Student: Which surface of the target does this antibody Fv cover? The target is the sulfur carrier protein ThiS from Chloroflexota: MVIRVTINGRDLELPRSISLQAYLEEKGLSGRRLAVAHNADVVQRDDYSNVVIDDGDTLEIVRPVGGG

The starting binder, numbered sequentially along each chain, is: VH: QVQLQESGPGLVKPSETLSLTCTVSGGSISSSSSLWGWIRQPPGKGLEWIGSIKVSGRTNYNPSLKSRVTISVDTSKNQFSLKMNSMTAADTAVYYCARVQAYIDPRNGYLAGRFFDYWGQGTLVTVSS VL: QSALTQPPSVSGAPGQRVAISCTGSSAIIGAGNVVHWYQQLPRTAPKLLIYGSNKRPSGVPDRFSGSQSGTSASLVITGLQPEDEADYFCQSYVQSTRVTVFGTGTKVTVL

In silico complex, binder last:
Amino acid sequence: MVIRVTINGRDLELPRSISLQAYLEEKGLSGRRLAVAHNADVVQRDDYSNVVIDDGDTLEIVRPVGGG
Amino acid sequence: QVQLQESGPGLVKPSETLSLTCTVSGGSISSSSSLWGWIRQPPGKGLEWIGSIKVSGRTNYNPSLKSRVTISVDTSKNQFSLKMNSMTAADTAVYYCARVQAYIDPRNGYLAGRFFDYWGQGTLVTVSS
Amino acid sequence: QSALTQPPSVSGAPGQRVAISCTGSSAIIGAGNVVHWYQQLPRTAPKLLIYGSNKRPSGVPDRFSGSQSGTSASLVITGLQPEDEADYFCQSYVQSTRVTVFGTGTKVTVL
Repeated sequence: MVIRVTINGRDLELPRSISLQAYLEEKGLSGRRLAVAHNADVVQRDDYSNVVIDDGDTLEIVRPVGGG
Repeated sequence: QVQLQESGPGLVKPSETLSLTCTVSGGSISSSSSLWGWIRQPPGKGLEWIGSIKVSGRTNYNPSLKSRVTISVDTSKNQFSLKMNSMTAADTAVYYCARVQAYIDPRNGYLAGRFFDYWGQGTLVTVSS
Repeated sequence: QSALTQPPSVSGAPGQRVAISCTGSSAIIGAGNVVHWYQQLPRTAPKLLIYGSNKRPSGVPDRFSGSQSGTSASLVITGLQPEDEADYFCQSYVQSTRVTVFGTGTKVTVL
């Protein structure tokens, strides 16, 4: 079922509800240093597989300055 | 750890509105991946899902009850609530609140189910004149 | 509106095996709509027993097992104990409508 989400201020559609971890893998961002907020809650890396991106959700995905 | 407790009147007159509150302790209602649900059980009968709410705004209701049900959240009190209009004797039941969790298929990372991992103790609501 | 059908009752002697079926349409049980199970002891709230078709939460004995194939799911209790006498409900989440459906319930009686 198609879901509608806002990611980094942009509205877009995803084909289905998906874990944050799997989404980052599909986007080639797995393993990178990131700061992620899901519906205004900061998500720690160890929790990415437990967070579900679902219809109406907002994500902020940013790379920290200075590398890792 | 997470605990849920229902509160509200145990007796409601026919045609009036039921108002119940679920207080969540041992965790935040604003947890980003959880939904919060209401389920009822008439005496001696099965479980009927009433509806669920995501704190970020989305509600979903049992289609058979949708016209008279509203679920809301108050994050400042760590509570969510049920209002059900136009109560009749058929609405006499134990009412439960519960936390809703996602099941992610580990093979592909997609949502494959939702289930209720923590339940309140239940509160009996009797509809009688 | 949608139905998950369970037998009304099953029984067994202590130490025996009982199985509870849960069946529905492909819209309710199938790929992406896995079944969960709850135990309800007399005069208590339901408790999660099996999630994700076959996963046991911490504290649930391994004599409880779940499986799912096609439009059917099964809960099996081996080594039946007197304390297993309870009502058992299956449950599915229909992703296309975001509706939760409980099964009709099965009373397990220990003889």

Tutor: It covers mostly loops: the stretch from Arg16 to Ser19, a patch around His38, Asp41, Asn50 and Val52, and an acidic cluster of Asp54, Asp55 and Asp57. All structures and binding effects here are model predictions, not experimental findings.

Student: Heavy-chain Gln101, in CDR-H3, has no steady target contact. Would Q101R be expected to raise or lower binding?

Tutor: Raise it, most likely, so this variant becomes the incumbent. Arg101 only grazes Asn50, while heavy-chain Ser32 gains contacts with Asp41 and Val51, and heavy-chain Ser33 and Tyr110 lose hydrogen bonds. The benefit may be indirect, or reflect added positive charge near an acidic surface.

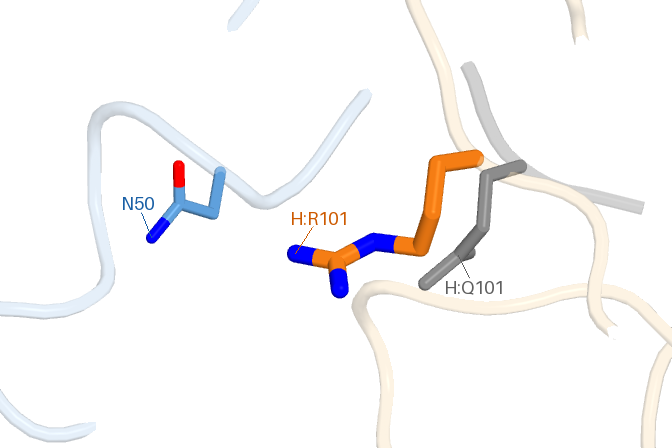
Heavy-chain Q101R near Asn50, with the old side chain gray, the new one orange and the target blue. Each close-up shows one of several predicted models, with close polar atoms joined by dashes; a bond that most other predictions lack is treated as absent in the text.

Student: Heavy-chain Ser30, in CDR-H1, just brushes Asp41. What does S30A do to predicted affinity?

Tutor: Nothing meaningful, and the incumbent stays. Alanine brushes Asp41 too, so the hydroxyl seems dispensable.

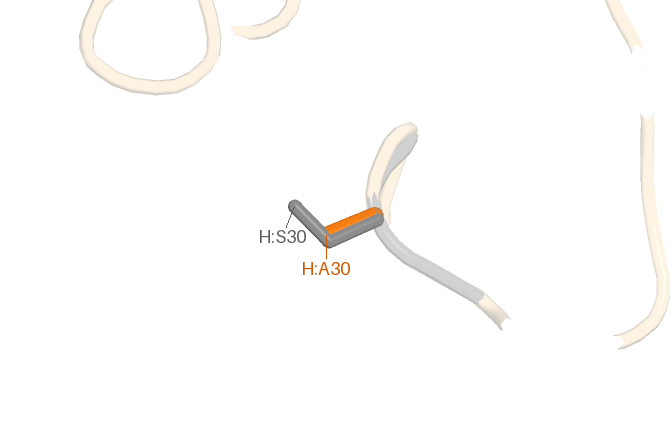
Heavy-chain S30A, with no target residue close enough to draw.

Student: Heavy-chain Gly109, in CDR-H3, forms a backbone-to-backbone hydrogen bond with Ser19. What's the verdict on G109S?

Tutor: Very unfavourable, with much weaker predicted binding. The hydrogen bond survives, so the contacts don't explain the drop.

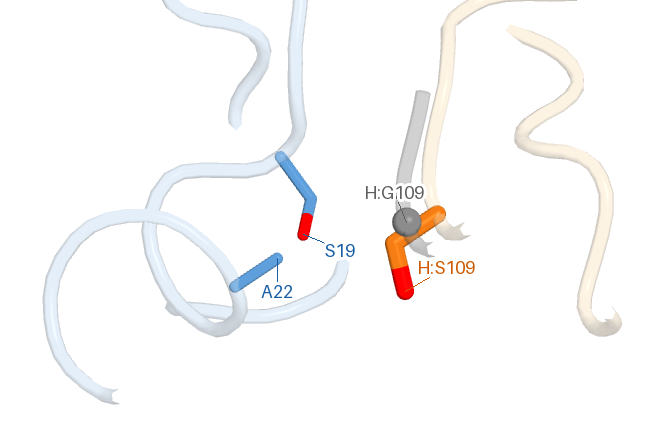
Heavy-chain G109S beside target Ser19 and Ala22.

Student: Heavy-chain Ser31 lightly touches Asp41. Should S31A raise or lower binding?

Tutor: Lower it, most likely. Alanine loses that touch. Perhaps the hydroxyl suits this polar edge or steadies the loop.

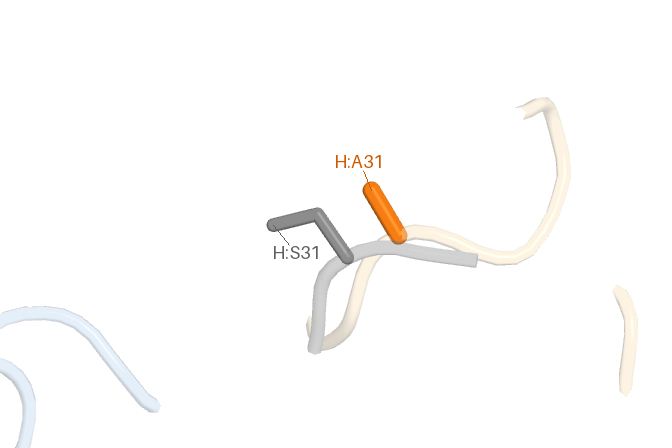
Heavy-chain S31A, with no target residue within drawing range.

Student: Heavy-chain Tyr110 rests against Arg16 and Ile18. What does Y110M do to affinity?

Tutor: Lowers it, in the model. Methionine reaches both residues, but a flat aromatic ring probably covers them better than a flexible chain does.

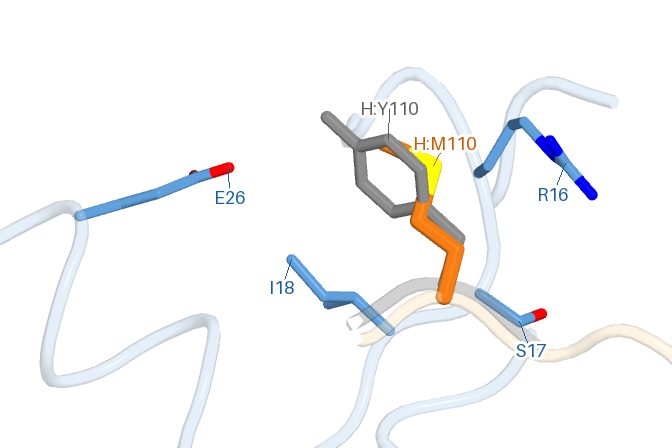
Heavy-chain Y110M with target Arg16, Ser17, Ile18 and Glu26.

Student: Heavy-chain Lys54, in CDR-H2, forms a salt bridge with Asp57. What's the verdict on K54R?

Tutor: Neutral. Predicted binding is unchanged, so lysine stays. Arginine bridges to both Asp54 and Asp57, but apparently either positive side chain serves.

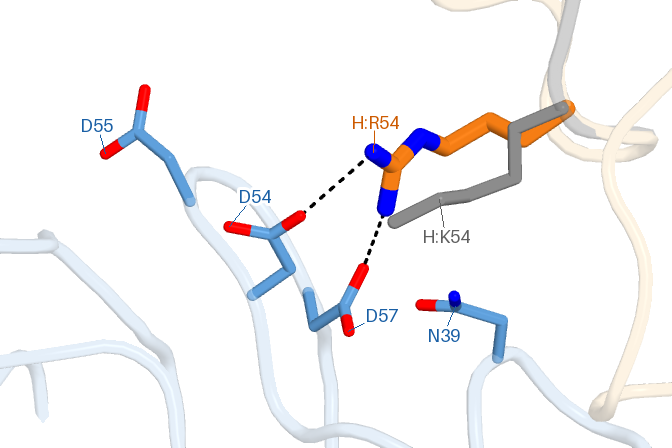
Heavy-chain K54R facing target Asp54, Asp55 and Asp57.

Student: Heavy-chain Ser32 hydrogen-bonds to His38 and Asp41 and lies against His38 and Val51. Would S32Y be expected to strengthen or weaken binding?

Tutor: Weaken it, most likely. Tyrosine bonds to the Val42 backbone and touches Val43, Asp47 and Val51, but gives up serine's hydrogen bonds. That close polar fit seems worth more than extra reach.

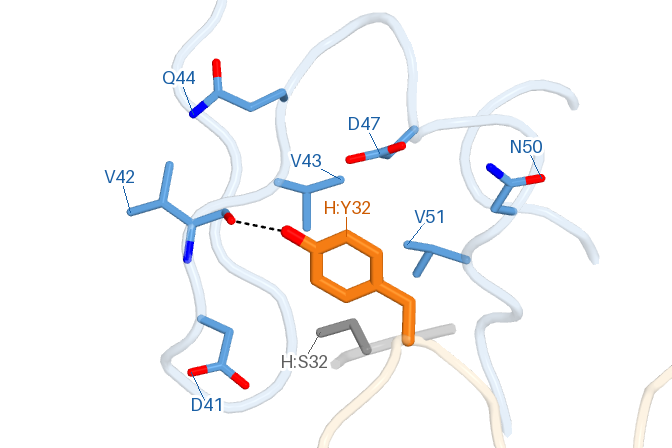
Heavy-chain S32Y among target Asp41, Val42, Val43, Asp47 and Val51.

Student: Heavy-chain Ile104, in CDR-H3, sits against Ser19 and Val52. What does I104F do to predicted affinity?

Tutor: Raises it, giving a new incumbent. Phenylalanine keeps both contacts and adds Asn50, probably filling this patch more completely. Elsewhere, heavy-chain Arg58 loses its salt bridge to Asp55, and light-chain Arg98 gains one to Asp54.

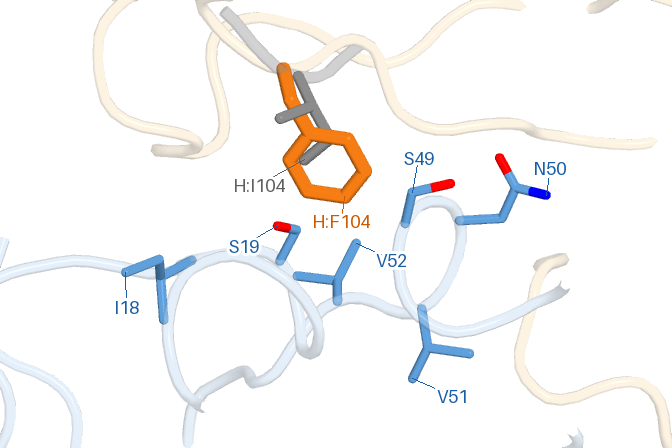
Heavy-chain I104F against target Ser19, Asn50 and Val52.

Student: Back at heavy-chain Gly109, with its backbone bond to Ser19, what's the verdict on G109Y?

Tutor: Unfavourable, with weaker binding predicted. Tyrosine keeps the bond and adds contact with Ala22, so the contacts again leave the loss unexplained.

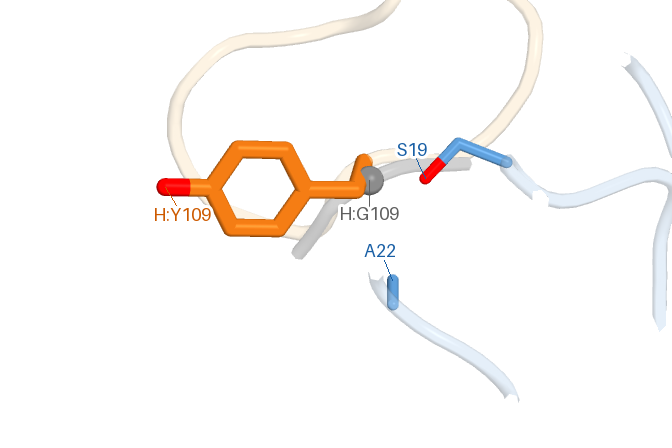
Heavy-chain G109Y next to target Ser19 and Ala22.

Student: Heavy-chain Lys54 still pairs with Asp57. On the new incumbent, should K54R raise or lower binding?

Tutor: Neither; it would likely leave binding unchanged, and lysine remains. Arginine keeps the salt bridge and bonds to the Asp55 backbone. Charge seems to matter more than shape here.

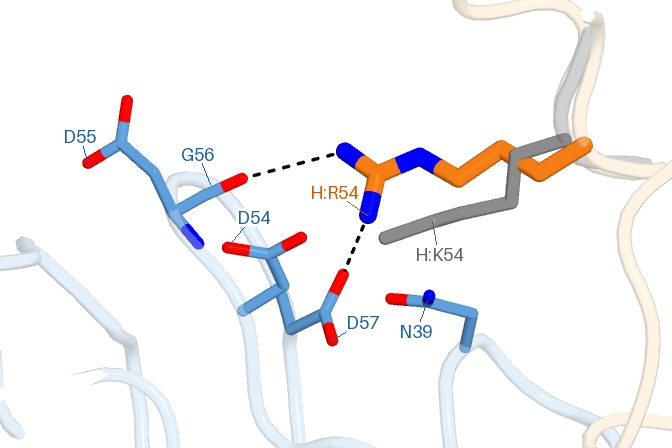
Heavy-chain K54R near target Asp54, Asp55 and Asp57.

Student: Heavy-chain Ser33 touches Asn50, and heavy-chain Arg58 bonds to the Asp55 backbone. What does S33V/R58S do to affinity?

Tutor: Raises it, by prediction, and both replacements enter the incumbent. Val33 contacts Asp47 as well as Asn50. Ser58 has no steady contact, but heavy-chain Lys54 picks up Asp54 and the Asp55 backbone. Fuller packing or less crowding among positive charges could explain it; neither replacement can be credited alone.

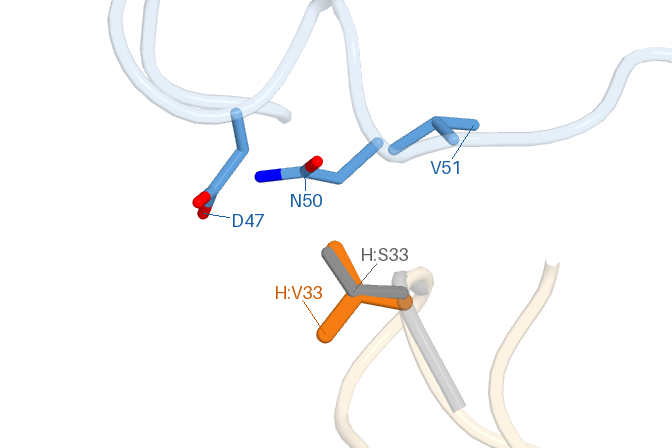
Heavy-chain S33V with target Asp47, Asn50 and Val51.

Student: Heavy-chain Gly109 retains its backbone bond to Ser19. What's the verdict on G109H?

Tutor: Neutral, with predicted binding unchanged, so glycine stays. Histidine keeps the bond and touches Ala22, as tyrosine does. The incumbents differ across these variants, but side-chain size alone can't explain the pattern.

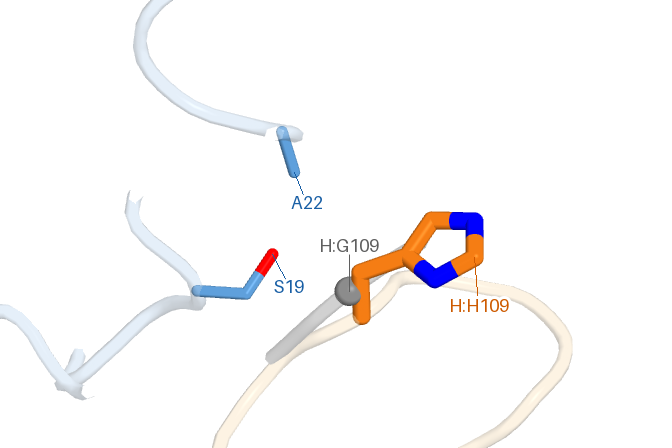
Heavy-chain G109H alongside target Ser19 and Ala22.

Student: Heavy-chain Val33 contacts Asp47 and Asn50, while heavy-chain Tyr110 covers Arg16 and Ile18. Would V33S/Y110I be expected to help or hurt binding?

Tutor: Hurt it, most likely. Ser33 loses Asp47 and Ile110 loses Ile18. Thinner packing at either site could be responsible.

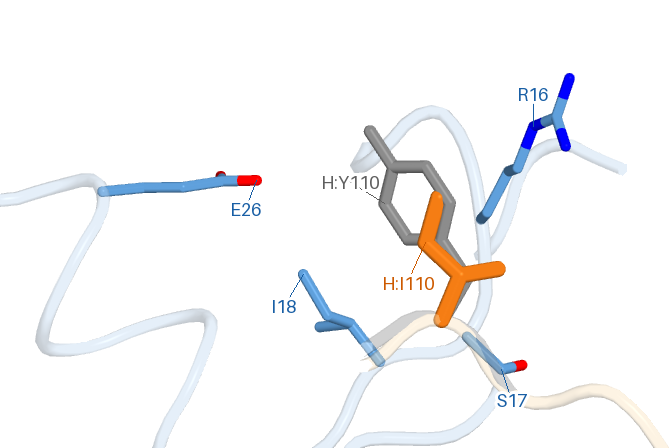
Heavy-chain Y110I with target Arg16, Ser17, Ile18 and Glu26.

Student: With heavy-chain Val33 against Asp47 and Asn50, what does V33L do to predicted affinity?

Tutor: Nothing meaningful, and valine is kept. Leucine touches the same residues, so its extra carbon seems to add little.

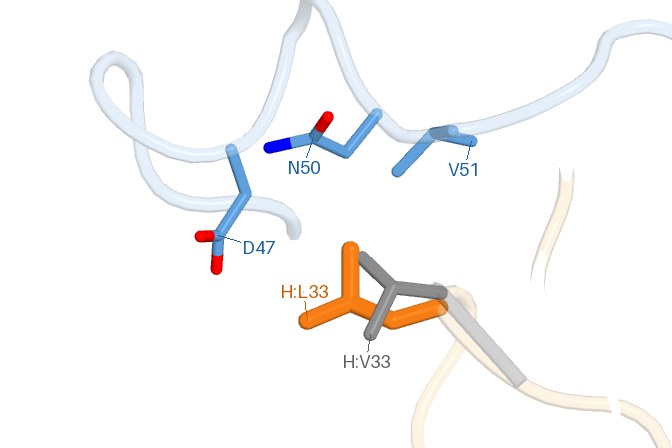
Heavy-chain V33L beside target Asp47, Asn50 and Val51.

Student: Heavy-chain Ser32 still bonds to His38 and Asp41 and touches Val51. What's the verdict on S32R?

Tutor: Unfavourable; the model has binding weakening. Arginine forms a salt bridge with Asp41 and touches Val43 and Val51, but loses His38, while heavy-chain Lys54 loses Asp57. Like tyrosine, it is probably too large to reproduce serine's fit.

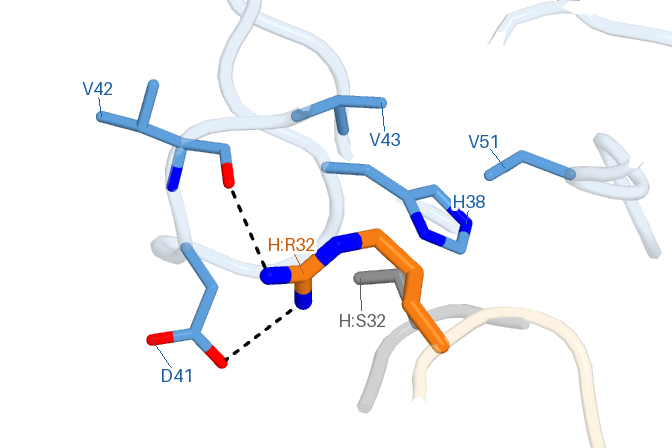
Heavy-chain S32R among target His38, Asp41, Val43 and Val51.

Student: Heavy-chain Tyr110 lies on Arg16 and Ile18, and light-chain Gln95, in CDR-L3, grazes Met1. Should heavy-chain Y110D/light-chain Q95E raise or lower binding?

Tutor: Lower it, most likely. Asp110 still touches both residues, and Glu95 gains a salt bridge to Arg16 and hydrogen bonds to Ser17. Losing the ring, or adding negative charge against an acidic target, may outweigh those gains, but the replacements aren't separated.

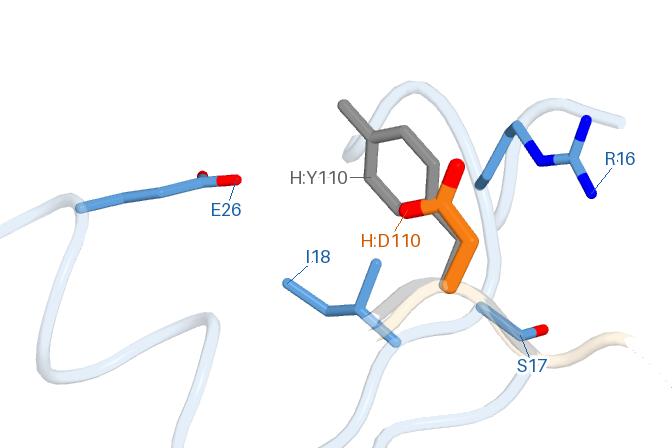
Heavy-chain Y110D near target Arg16, Ser17 and Ile18.

Student: Light-chain Arg98 lies against Asp55 and forms a salt bridge with it. What does R98Q do to predicted affinity?

Tutor: Nothing meaningful, so arginine stays. Glutamine only skims Asp54, which suggests the salt bridge contributes little, perhaps because water competes for those charges.

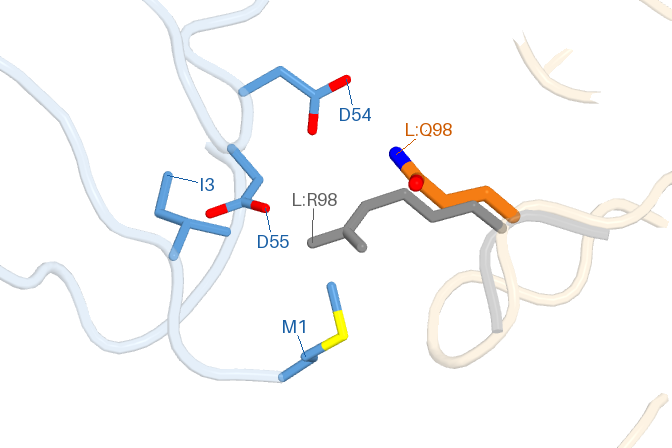
Light-chain R98Q with target Met1, Ile3, Asp54 and Asp55.

Student: Heavy-chain Phe104 covers Ser19, Asn50 and Val52. What's the verdict on F104W?

Tutor: Strongly unfavourable, with far weaker predicted binding. Tryptophan adds Ile18, Val51 and a hydrogen bond to the Ser49 backbone, but heavy-chain Leu111 loses Val52. The larger ring may overfill the site and displace its neighbour.

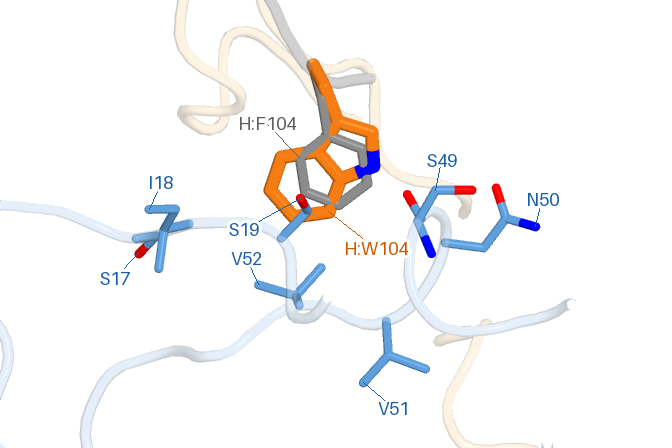
Heavy-chain F104W amid target Ile18, Ser19, Ser49, Asn50, Val51 and Val52.

Student: Which design is best overall?

Tutor: The one carrying heavy-chain S33V/R58S/Q101R/I104F, which is predicted to bind far better than the start, with a confidently modelled interface. Its sequence is: VH: QVQLQESGPGLVKPSETLSLTCTVSGGSISSSVSLWGWIRQPPGKGLEWIGSIKVSGSTNYNPSLKSRVTISVDTSKNQFSLKMNSMTAADTAVYYCARVRAYFDPRNGYLAGRFFDYWGQGTLVTVSS VL: QSALTQPPSVSGAPGQRVAISCTGSSAIIGAGNVVHWYQQLPRTAPKLLIYGSNKRPSGVPDRFSGSQSGTSASLVITGLQPEDEADYFCQSYVQSTRVTVFGTGTKVTVL

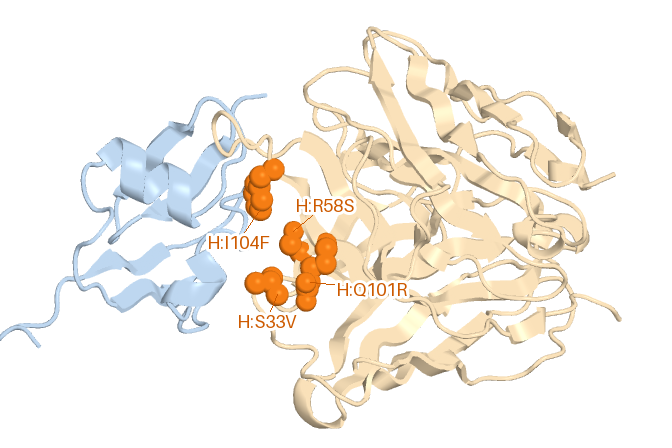
The final complex, with the target pale blue, the binder pale orange and side chains that differ from the start as orange spheres.

Student: So what does this target want from a binder?

Tutor: On the heavy chain, the predictions favor phenylalanine at 104 over Ser19, Asn50 and Val52, tyrosine at 110 across Arg16 and Ile18, and a small serine at 32 bonding to His38 and Asp41. They also favor serine at 31, arginine at 101, and valine or leucine at 33, modelled alongside serine at 58.

Heavy-chain Gly109 and Leu111 pair with the backbone of Ser19 and Ser17. The acidic cluster is met by lysine or arginine at heavy-chain 54 and by the untested heavy-chain Arg114, while light-chain Arg98 appears optional.

The predictions argue against bulk at heavy-chain 32, tryptophan at 104, serine or tyrosine at 109, and giving up the ring at 110. They favor side chains that fit their site, since extra contacts alone often bring no gain.